# Designing an antibody Fv against a helix-turn-helix protein

The target is a helix-turn-helix domain-containing protein from Sphingomonadales.

Target sequence: MPSPNRTEHLRGQDRRPTVEPITMRVPDACRYLGIGRSTLYVLIAKGEVEIIKLGSSTLVLTASLRRLVDGRREPRGGLVEGDD

Starting Fv, with the heavy chain (HC) and light chain (LC) each numbered sequentially: VH: QVQLVQSGAEVKKPGASVKVSCKASGYTFTDHFMHWVRQAPGQGLEWMGTIYPEDGVTNYAQKFQGRVSMTRDTSTSTVYMELSSLRYEDTAVYYCARNLLEPLGGFPYTAIIALDYWGQGTLVTVSS VL: QSVLTQPASVSGSPGQSITISCTGTSSDVGNFDRVSWYQQHPGKAPKLMIYEVSKRPSGVSSRFSGSKSGNTASLTISGLQAEDEADYYCFSSGKYTPFVFGGGTKLTVL

Predicted complex (target, then binder):
């Protein structure tokens, strides 16, 4: 199945986002968060990262990765996230 | 019916290794983390580690790093826990236990911090 | 290292309600609804009684309920019966280990 957009033709004026995948495979999720597989699977096992099983494939829900990062952002005023 | 059936009791000498098996049935084996938990006589439950059977990725409690190895065979729906350099303190009942998954309206799955089905336990006795 | 603290023992009379506590930190109890509870009779494997603080699996009596306040999760058993005499464990995540059990509580029915 051909990719409709393998090369971006955009210049800096048109910054419309590409469609972010609703799910991604485990290696992509690791790259997205900048972590190793063992760490990702700990997060999955804790329920902090949500998955979908399609047959034998484990797909990571992109929105759960974004929520995880957003929940760990430093609050305004320099406060630190509580222990996890 | 979900079932976890473990291998039989073992008697081992200090310094030896033991390998306990846990055969799963009644569910999709590769969907659920499998945990290993032990219980020394008269003591509480102690989490040892977990394996994700689809790809064999493991996470171990720090106490067991370097002595424990968890593996699986997807063709037989079986997980294994091997503990090496056995000591008298390793005398315990060893359990496998399945991690609960909760569908959110069919998907996505969320792993829940809960162990919903347990094997019958395997007594490992370390004695001279 | 994370420690989930439970009382060593509790007791009650038939028909009474009792509560077993499980105290941890914000990261293993307070900030998340992650605590599960297990009943273990002598010589048997543990049985899941409560998960996600207050949810009851199918087949578990409604006499068992769970709650949380601050960093303490609680298992409450109402209408206490002789068969409730068992060891009870809480389970959650820990900061330095993915998962941890509480030390366990022996429930005696007098």

All structures and binding outcomes here are computer predictions, not measurements.

## 1. LC F32R and LC S93Q

What do LC F32R and LC S93Q do, when the phenylalanine grazes target D84 and the serine rests against target K46?

The design ranks worse than the starting Fv, which remains the current lead. It cannot be placed reliably on the target, so there are no contacts to explain the drop or single out either mutation.

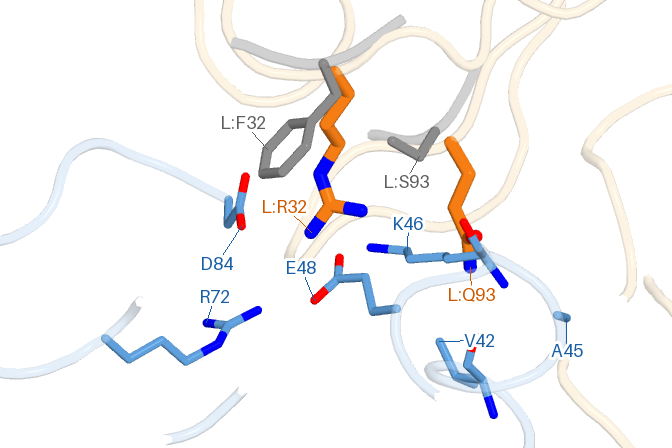
LC S93Q and F32R overlaid on the earlier pose near target K46, E48, R72 and D84, with old side chains gray, new ones orange and target residues blue. Only one of the repeated predictions is pictured each time, with dashes for its possible hydrogen bonds; the text goes by what most predictions agree on, which may be fewer bonds.

## 2. HC L104R and HC I112T

HC L104 has no lasting target contact, and HC I112 only brushes target A45. How do L104R and I112T fare?

Predicted affinity increases, and both mutations enter the current lead. HC R104 still has no stable partner, HC T112 lightly touches target A45 and K46, and HC V57 gains contact with target S38. These small differences do not clearly explain the gain.

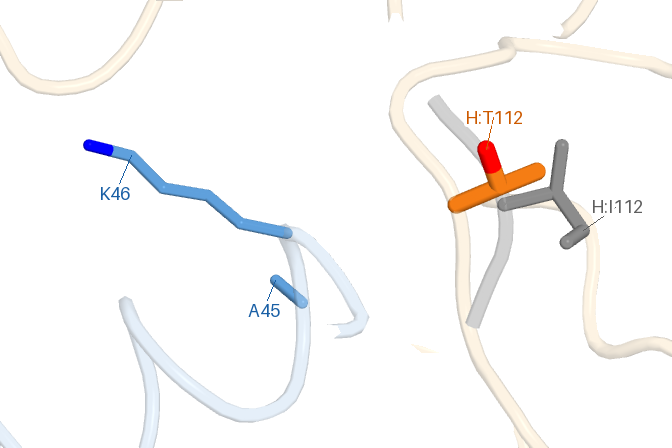
HC I112T beside target A45 and K46.

## 3. HC A111F and LC F99N

HC A111 lies against target A45 and shares a backbone hydrogen bond with target G47, while LC F99 covers target A45 and K46. What follows from HC A111F with LC F99N?

The design scores far below the current lead and is dropped. No reliable binding arrangement emerges. Replacing the LC ring with a small polar amide may remove useful cover from target A45, although the two mutations' effects cannot be separated.

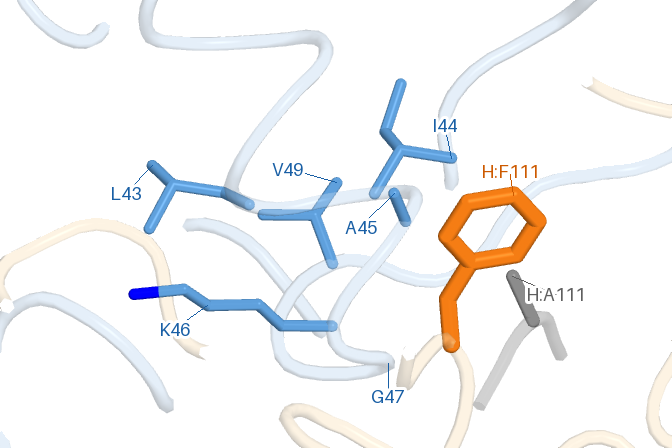
HC A111F overlaid on the earlier pose, near target I44, A45, K46 and G47.

## 4. HC I113T and LC R34K

What happens with HC I113T and LC R34K, where the isoleucine leans on target K46 and the arginine forms a salt bridge with target E48?

Predicted affinity is about the same, so the current lead stays. HC T113 hydrogen-bonds to the backbone of target K46, and LC K34 sits against target G47 without the salt bridge. Other contacts disappear, including the bond from HC Y52 to target T58. The new hydrogen bond may offset these losses.

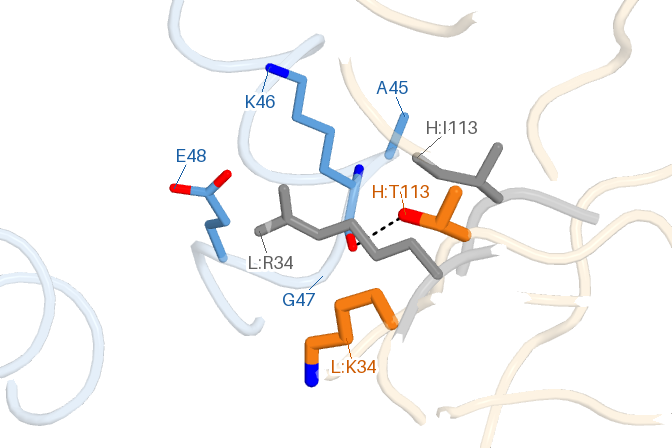
LC R34K and HC I113T with target A45, K46, G47 and E48.

## 5. HC R104L and HC T112V

HC R104 has no regular partner on the target, and HC T112 skims target A45 and K46. What is the effect of R104L with T112V?

Predicted affinity decreases, and neither mutation is kept. HC L104 makes no lasting contact, HC V112 grazes only target A45, and HC V57 loses target S38. Valine resembles threonine in shape but lacks its hydroxyl. Together with design 2, this suggests a preference for polarity at one or both positions, though the contacts reveal little.

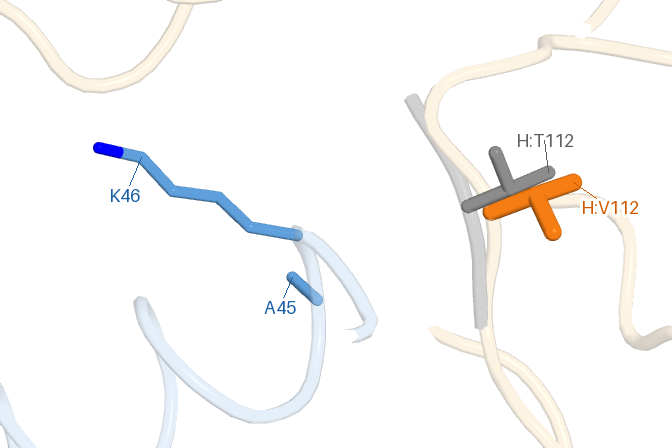
HC T112V next to target A45 and K46.

## 6. HC D55F and HC I113N

HC D55 forms a salt bridge with target R37 and a hydrogen bond with target Y41, while HC I113 rests on target K46. How do D55F and I113N compare?

This pair ranks far worse, leaving the current lead in place. The binder shifts: HC F55 lies against target R37 and Y41 without either polar bond, and HC N113 merely brushes target A45. Hydrogen bonds to target T58 and S38 also go, though LC R34 gains one to the target K46 backbone. Bulk at HC 55, lost packing at HC 113, or both may be responsible.

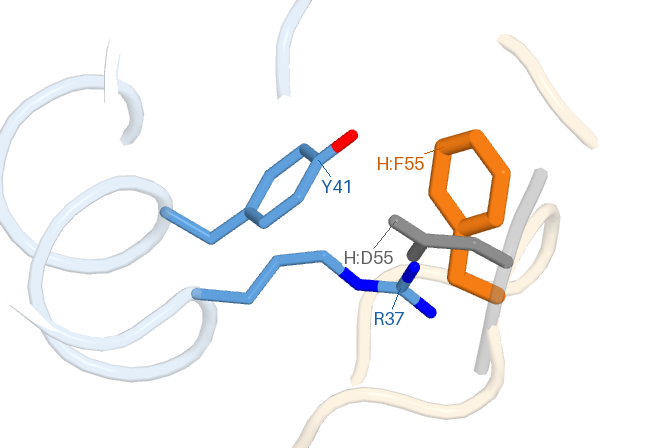
HC D55F with target R37 and Y41.

## 7. HC P108Y and HC A111N

What comes of HC P108Y and A111N, given that the proline contacts target L61, and the alanine meets target A45 and the G47 backbone?

The design scores about level with the current lead and is not adopted. HC Y108 reaches target I52 as well as L61. HC N111 contacts target I44 and A45 and hydrogen-bonds to the I44 backbone. The gains may simply be trades, since the bond to target G47 disappears and HC F107 loses target I52.

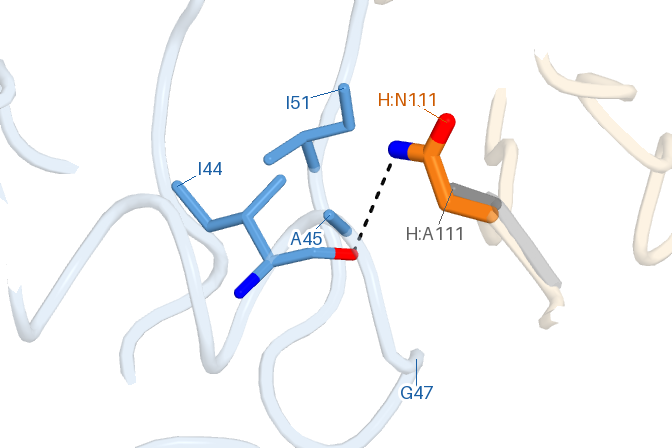
HC A111N near target I44, A45, G47 and I51, with the old binder overlaid on the new pose.

## 8. HC N99Q and HC A111Y

HC N99 only just reaches target A45, while HC A111 sits against it and bonds to the target G47 backbone. What do N99Q and A111Y change?

The design ranks better and becomes the current lead. HC Q99 hydrogen-bonds to the backbone of target A45, and HC Y111 spreads across target I44, A45 and I51, giving up the G47 bond. Glutamine's extra reach and the ring's coverage of a hydrophobic patch could both contribute.

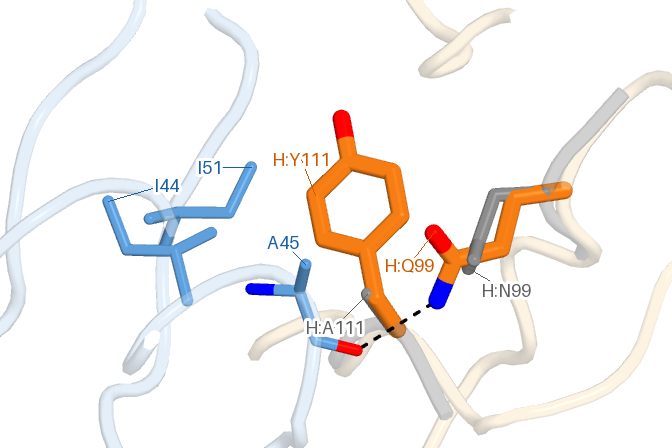
HC A111Y and N99Q with target I44, A45 and I51.

## 9. HC D55W and HC Y111F

HC D55 now touches and hydrogen-bonds to target Y41, and HC Y111 covers target I44, A45 and I51. Where do D55W and Y111F leave the design?

Its predicted affinity is lower, so both are discarded. HC W55 keeps the bond to target Y41 and contacts target R37, but neighboring HC E54 loses target S57 and T58. HC F111 no longer reaches target I51. The large indole may disturb its loop, or the tyrosine hydroxyl may help seat the ring.

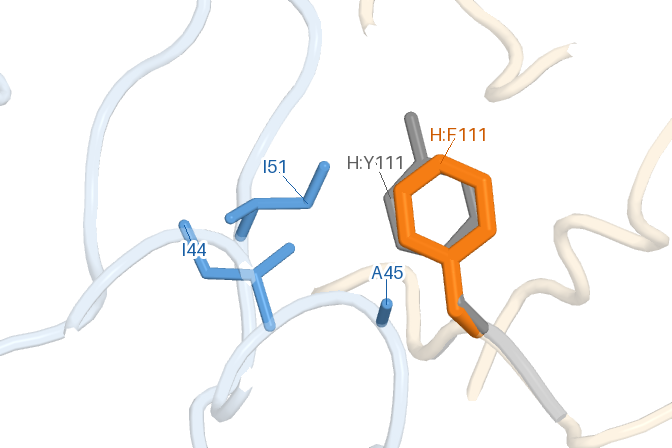
HC Y111F beside target I44, A45 and I51.

## 10. HC Q99M and HC I113D

What about HC Q99M and I113D, where the glutamine bonds to the target A45 backbone and the isoleucine lies along target K46?

Predicted affinity decreases sharply, and the current lead stands. The complex is too uncertain for its contacts to be read. Methionine cannot donate glutamine's hydrogen bond, and aspartate may be costly to bury even beside a lysine, so either could be the cause.

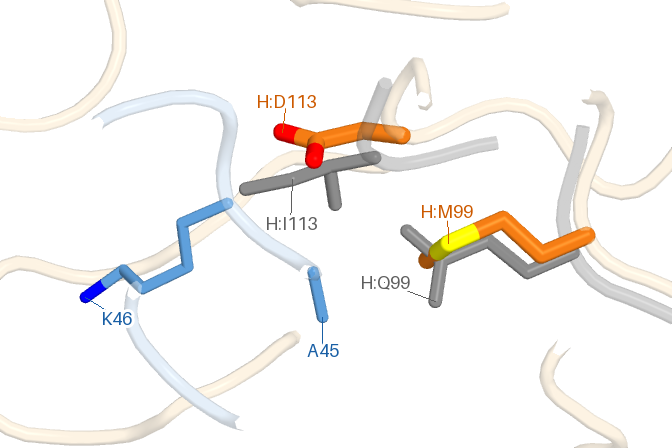
HC I113D and Q99M with target A45 and K46.

## 11. HC F33I and HC V57T

HC F33 spans target Y41, I44 and A45, and HC V57 meets target R37 and Y41. How does the design respond to F33I and V57T?

It scores below the current lead and is set aside. HC I33 retains only target A45, while HC T57 keeps valine's partners and adds target S38. The likelier cost is the missing ring, which covers more of the target helix than isoleucine does.

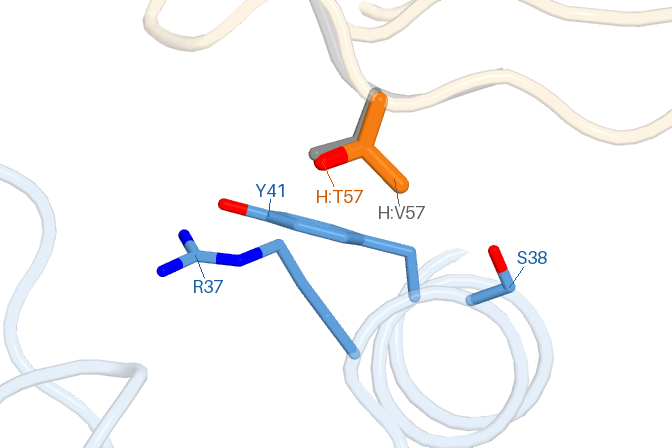
HC V57T with target R37, S38 and Y41.

## 12. HC D55S and HC G106P

What results from HC D55S and G106P, when the aspartate touches and hydrogen-bonds to target Y41 and the glycine has no stable target contact?

Predicted affinity is higher, and both mutations join the current lead. HC S55 preserves the interactions with target Y41, and HC P106 has no lasting partner. HC E54 actually loses contacts, including its salt bridge to target K53, so the contacts do not explain the gain. Proline may stiffen CDR-H3, or a small neutral side chain may suit HC 55.

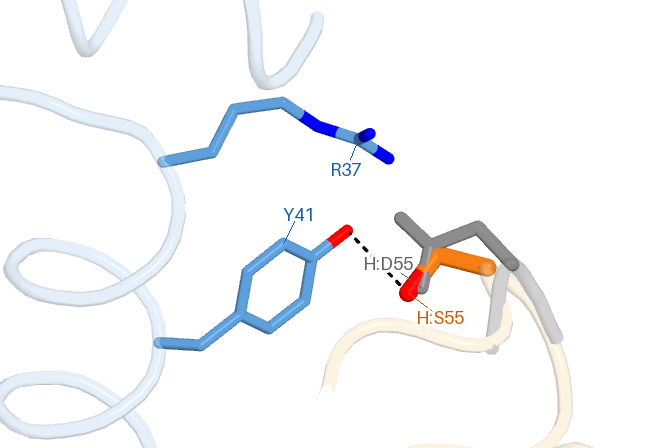
HC D55S near target R37 and Y41, with the old binder overlaid on the new pose.

## 13. HC L100K and HC F107G

HC L100 makes no consistent target contact, whereas HC F107 rests on target I52. What do L100K and F107G bring?

The design ranks about the same, and the current lead is retained. HC K100 finds no regular partner, and HC G107 only skims target I51 and I52. The ring's contact appears dispensable, unless the lysine compensates for it.

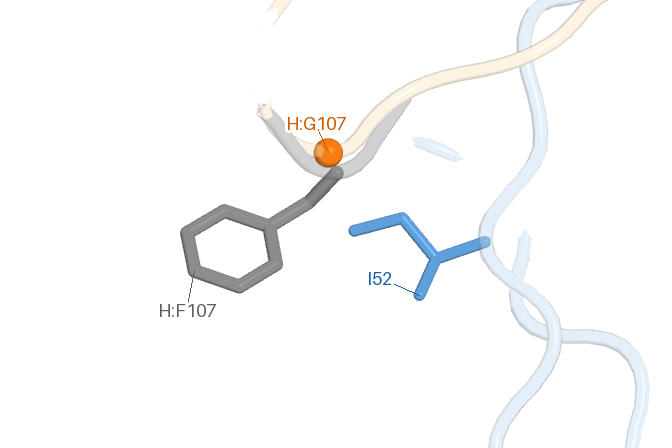
HC F107G beside target I52.

## 14. HC F33S and LC F32S

HC F33 covers target Y41, I44 and A45, and LC F32 now lies against target E74. How do HC F33S and LC F32S rank?

They rank far worse and are not carried forward. Neither serine holds a target contact. HC D31 loses its salt bridge and HC Y52 its hydrogen bond to target K53, though both find other interactions, and HC Y111 leaves target I51. Removing the rings probably costs both direct packing and support for neighboring residues.

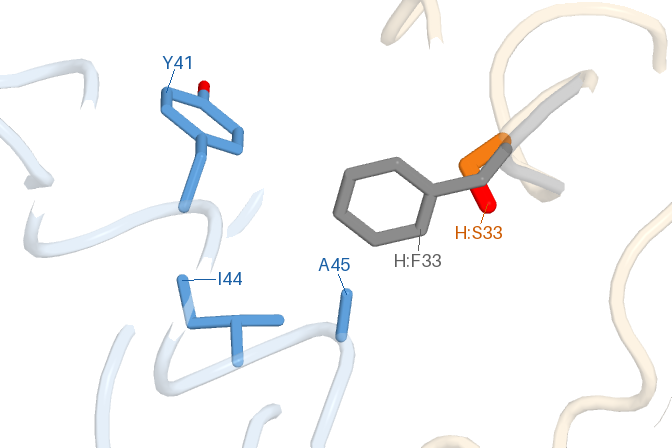
HC F33S with target Y41, I44 and A45.

## 15. HC Y52M and HC V57M

HC Y52 leans on target Y41 and hydrogen-bonds to target K53 and T58, while HC V57 contacts target R37 and Y41. What happens with Y52M and V57M?

Predicted affinity is roughly unchanged, so neither is adopted. HC M52 keeps contact with target Y41 without the hydrogen bonds, and HC M57 adds target S38. Target K53 loses its salt bridge to HC D31 but gains a hydrogen bond with HC Y111. Covering target Y41 may matter more than any particular polar pairing.

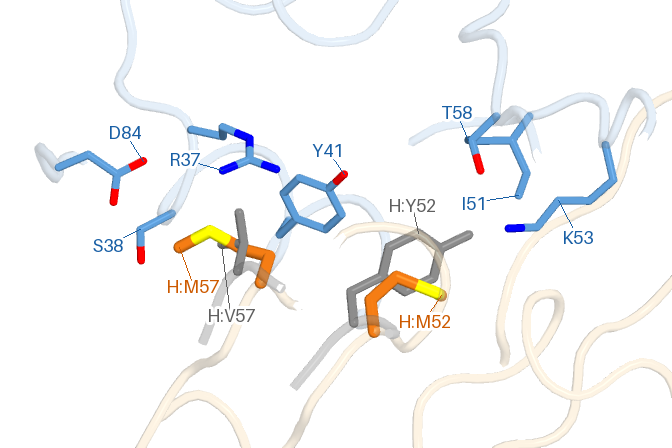
HC V57M and Y52M near target R37, S38, Y41, K53 and T58.

## 16. HC F33L and LC P98M

What is the effect of HC F33L and LC P98M, where the ring contacts target Y41, I44 and A45 and the proline meets target V42?

The design scores below the current lead and is dropped. LC M98 still meets target V42, but HC L33 reaches only target A45, and contacts around target K53 rearrange. As with isoleucine, hydrophobicity alone seems unable to replace the broad ring.

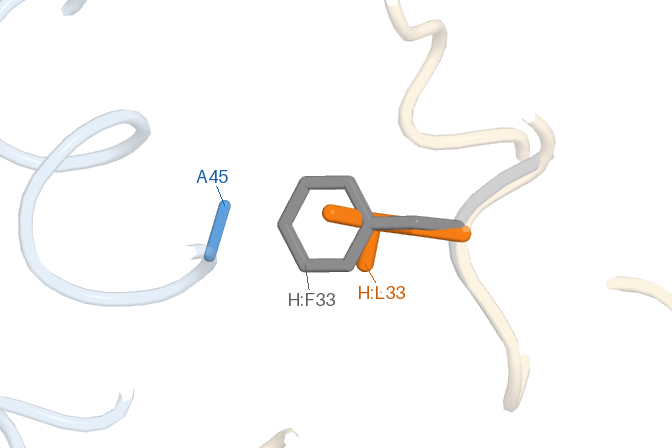
HC F33L beside target A45, with the old binder overlaid on the new pose.

## Which design ranks best overall?

Design 12 does, carrying HC D55S, N99Q, L104R, G106P, A111Y and I112T with an unchanged LC. It ranks far better than the start, and its interface is predicted with moderate confidence.

Final sequence: VH: QVQLVQSGAEVKKPGASVKVSCKASGYTFTDHFMHWVRQAPGQGLEWMGTIYPESGVTNYAQKFQGRVSMTRDTSTSTVYMELSSLRYEDTAVYYCARQLLEPRGPFPYTYTIALDYWGQGTLVTVSS VL: QSVLTQPASVSGSPGQSITISCTGTSSDVGNFDRVSWYQQHPGKAPKLMIYEVSKRPSGVSSRFSGSKSGNTASLTISGLQAEDEADYYCFSSGKYTPFVFGGGTKLTVL

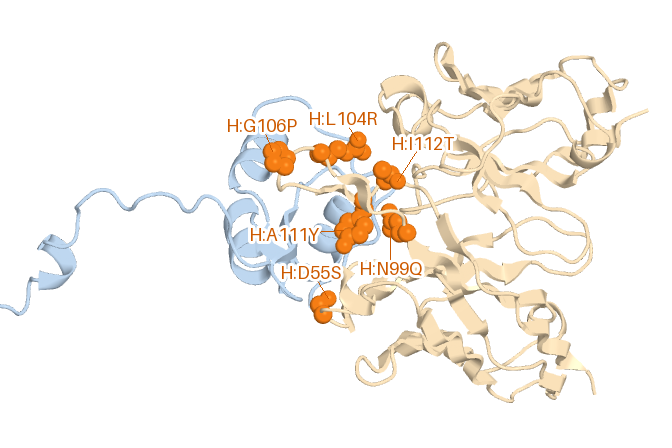
The final complex, with the target pale blue, the binder pale orange and side chains that differ from the start as orange spheres.

## What does this target want from a binder?

The predictions favor broad coverage of the target helix bearing Y41, I44, A45 and K46, extending to target I51. Because mutations come in pairs, individual preferences are inferences. The favored core has phenylalanine at HC 33 and LC 99, tyrosine at HC 111, and a glutamine at HC 99 that reaches the target A45 backbone.

Around it, the predictions favor a small hydrogen-bonding residue at HC 55, side chains at HC 52 and 57 that cover target Y41, and a beta-branched isoleucine or threonine at HC 113. HC R104, P106 and T112 accompany gains despite little direct contact. Changes at HC 107, HC 108 and LC 34 appear tolerated.

The predicted rankings argue against removing the rings at HC 33, LC 32 or LC 99, placing bulky aromatics at HC 55, and putting asparagine or aspartate at HC 113.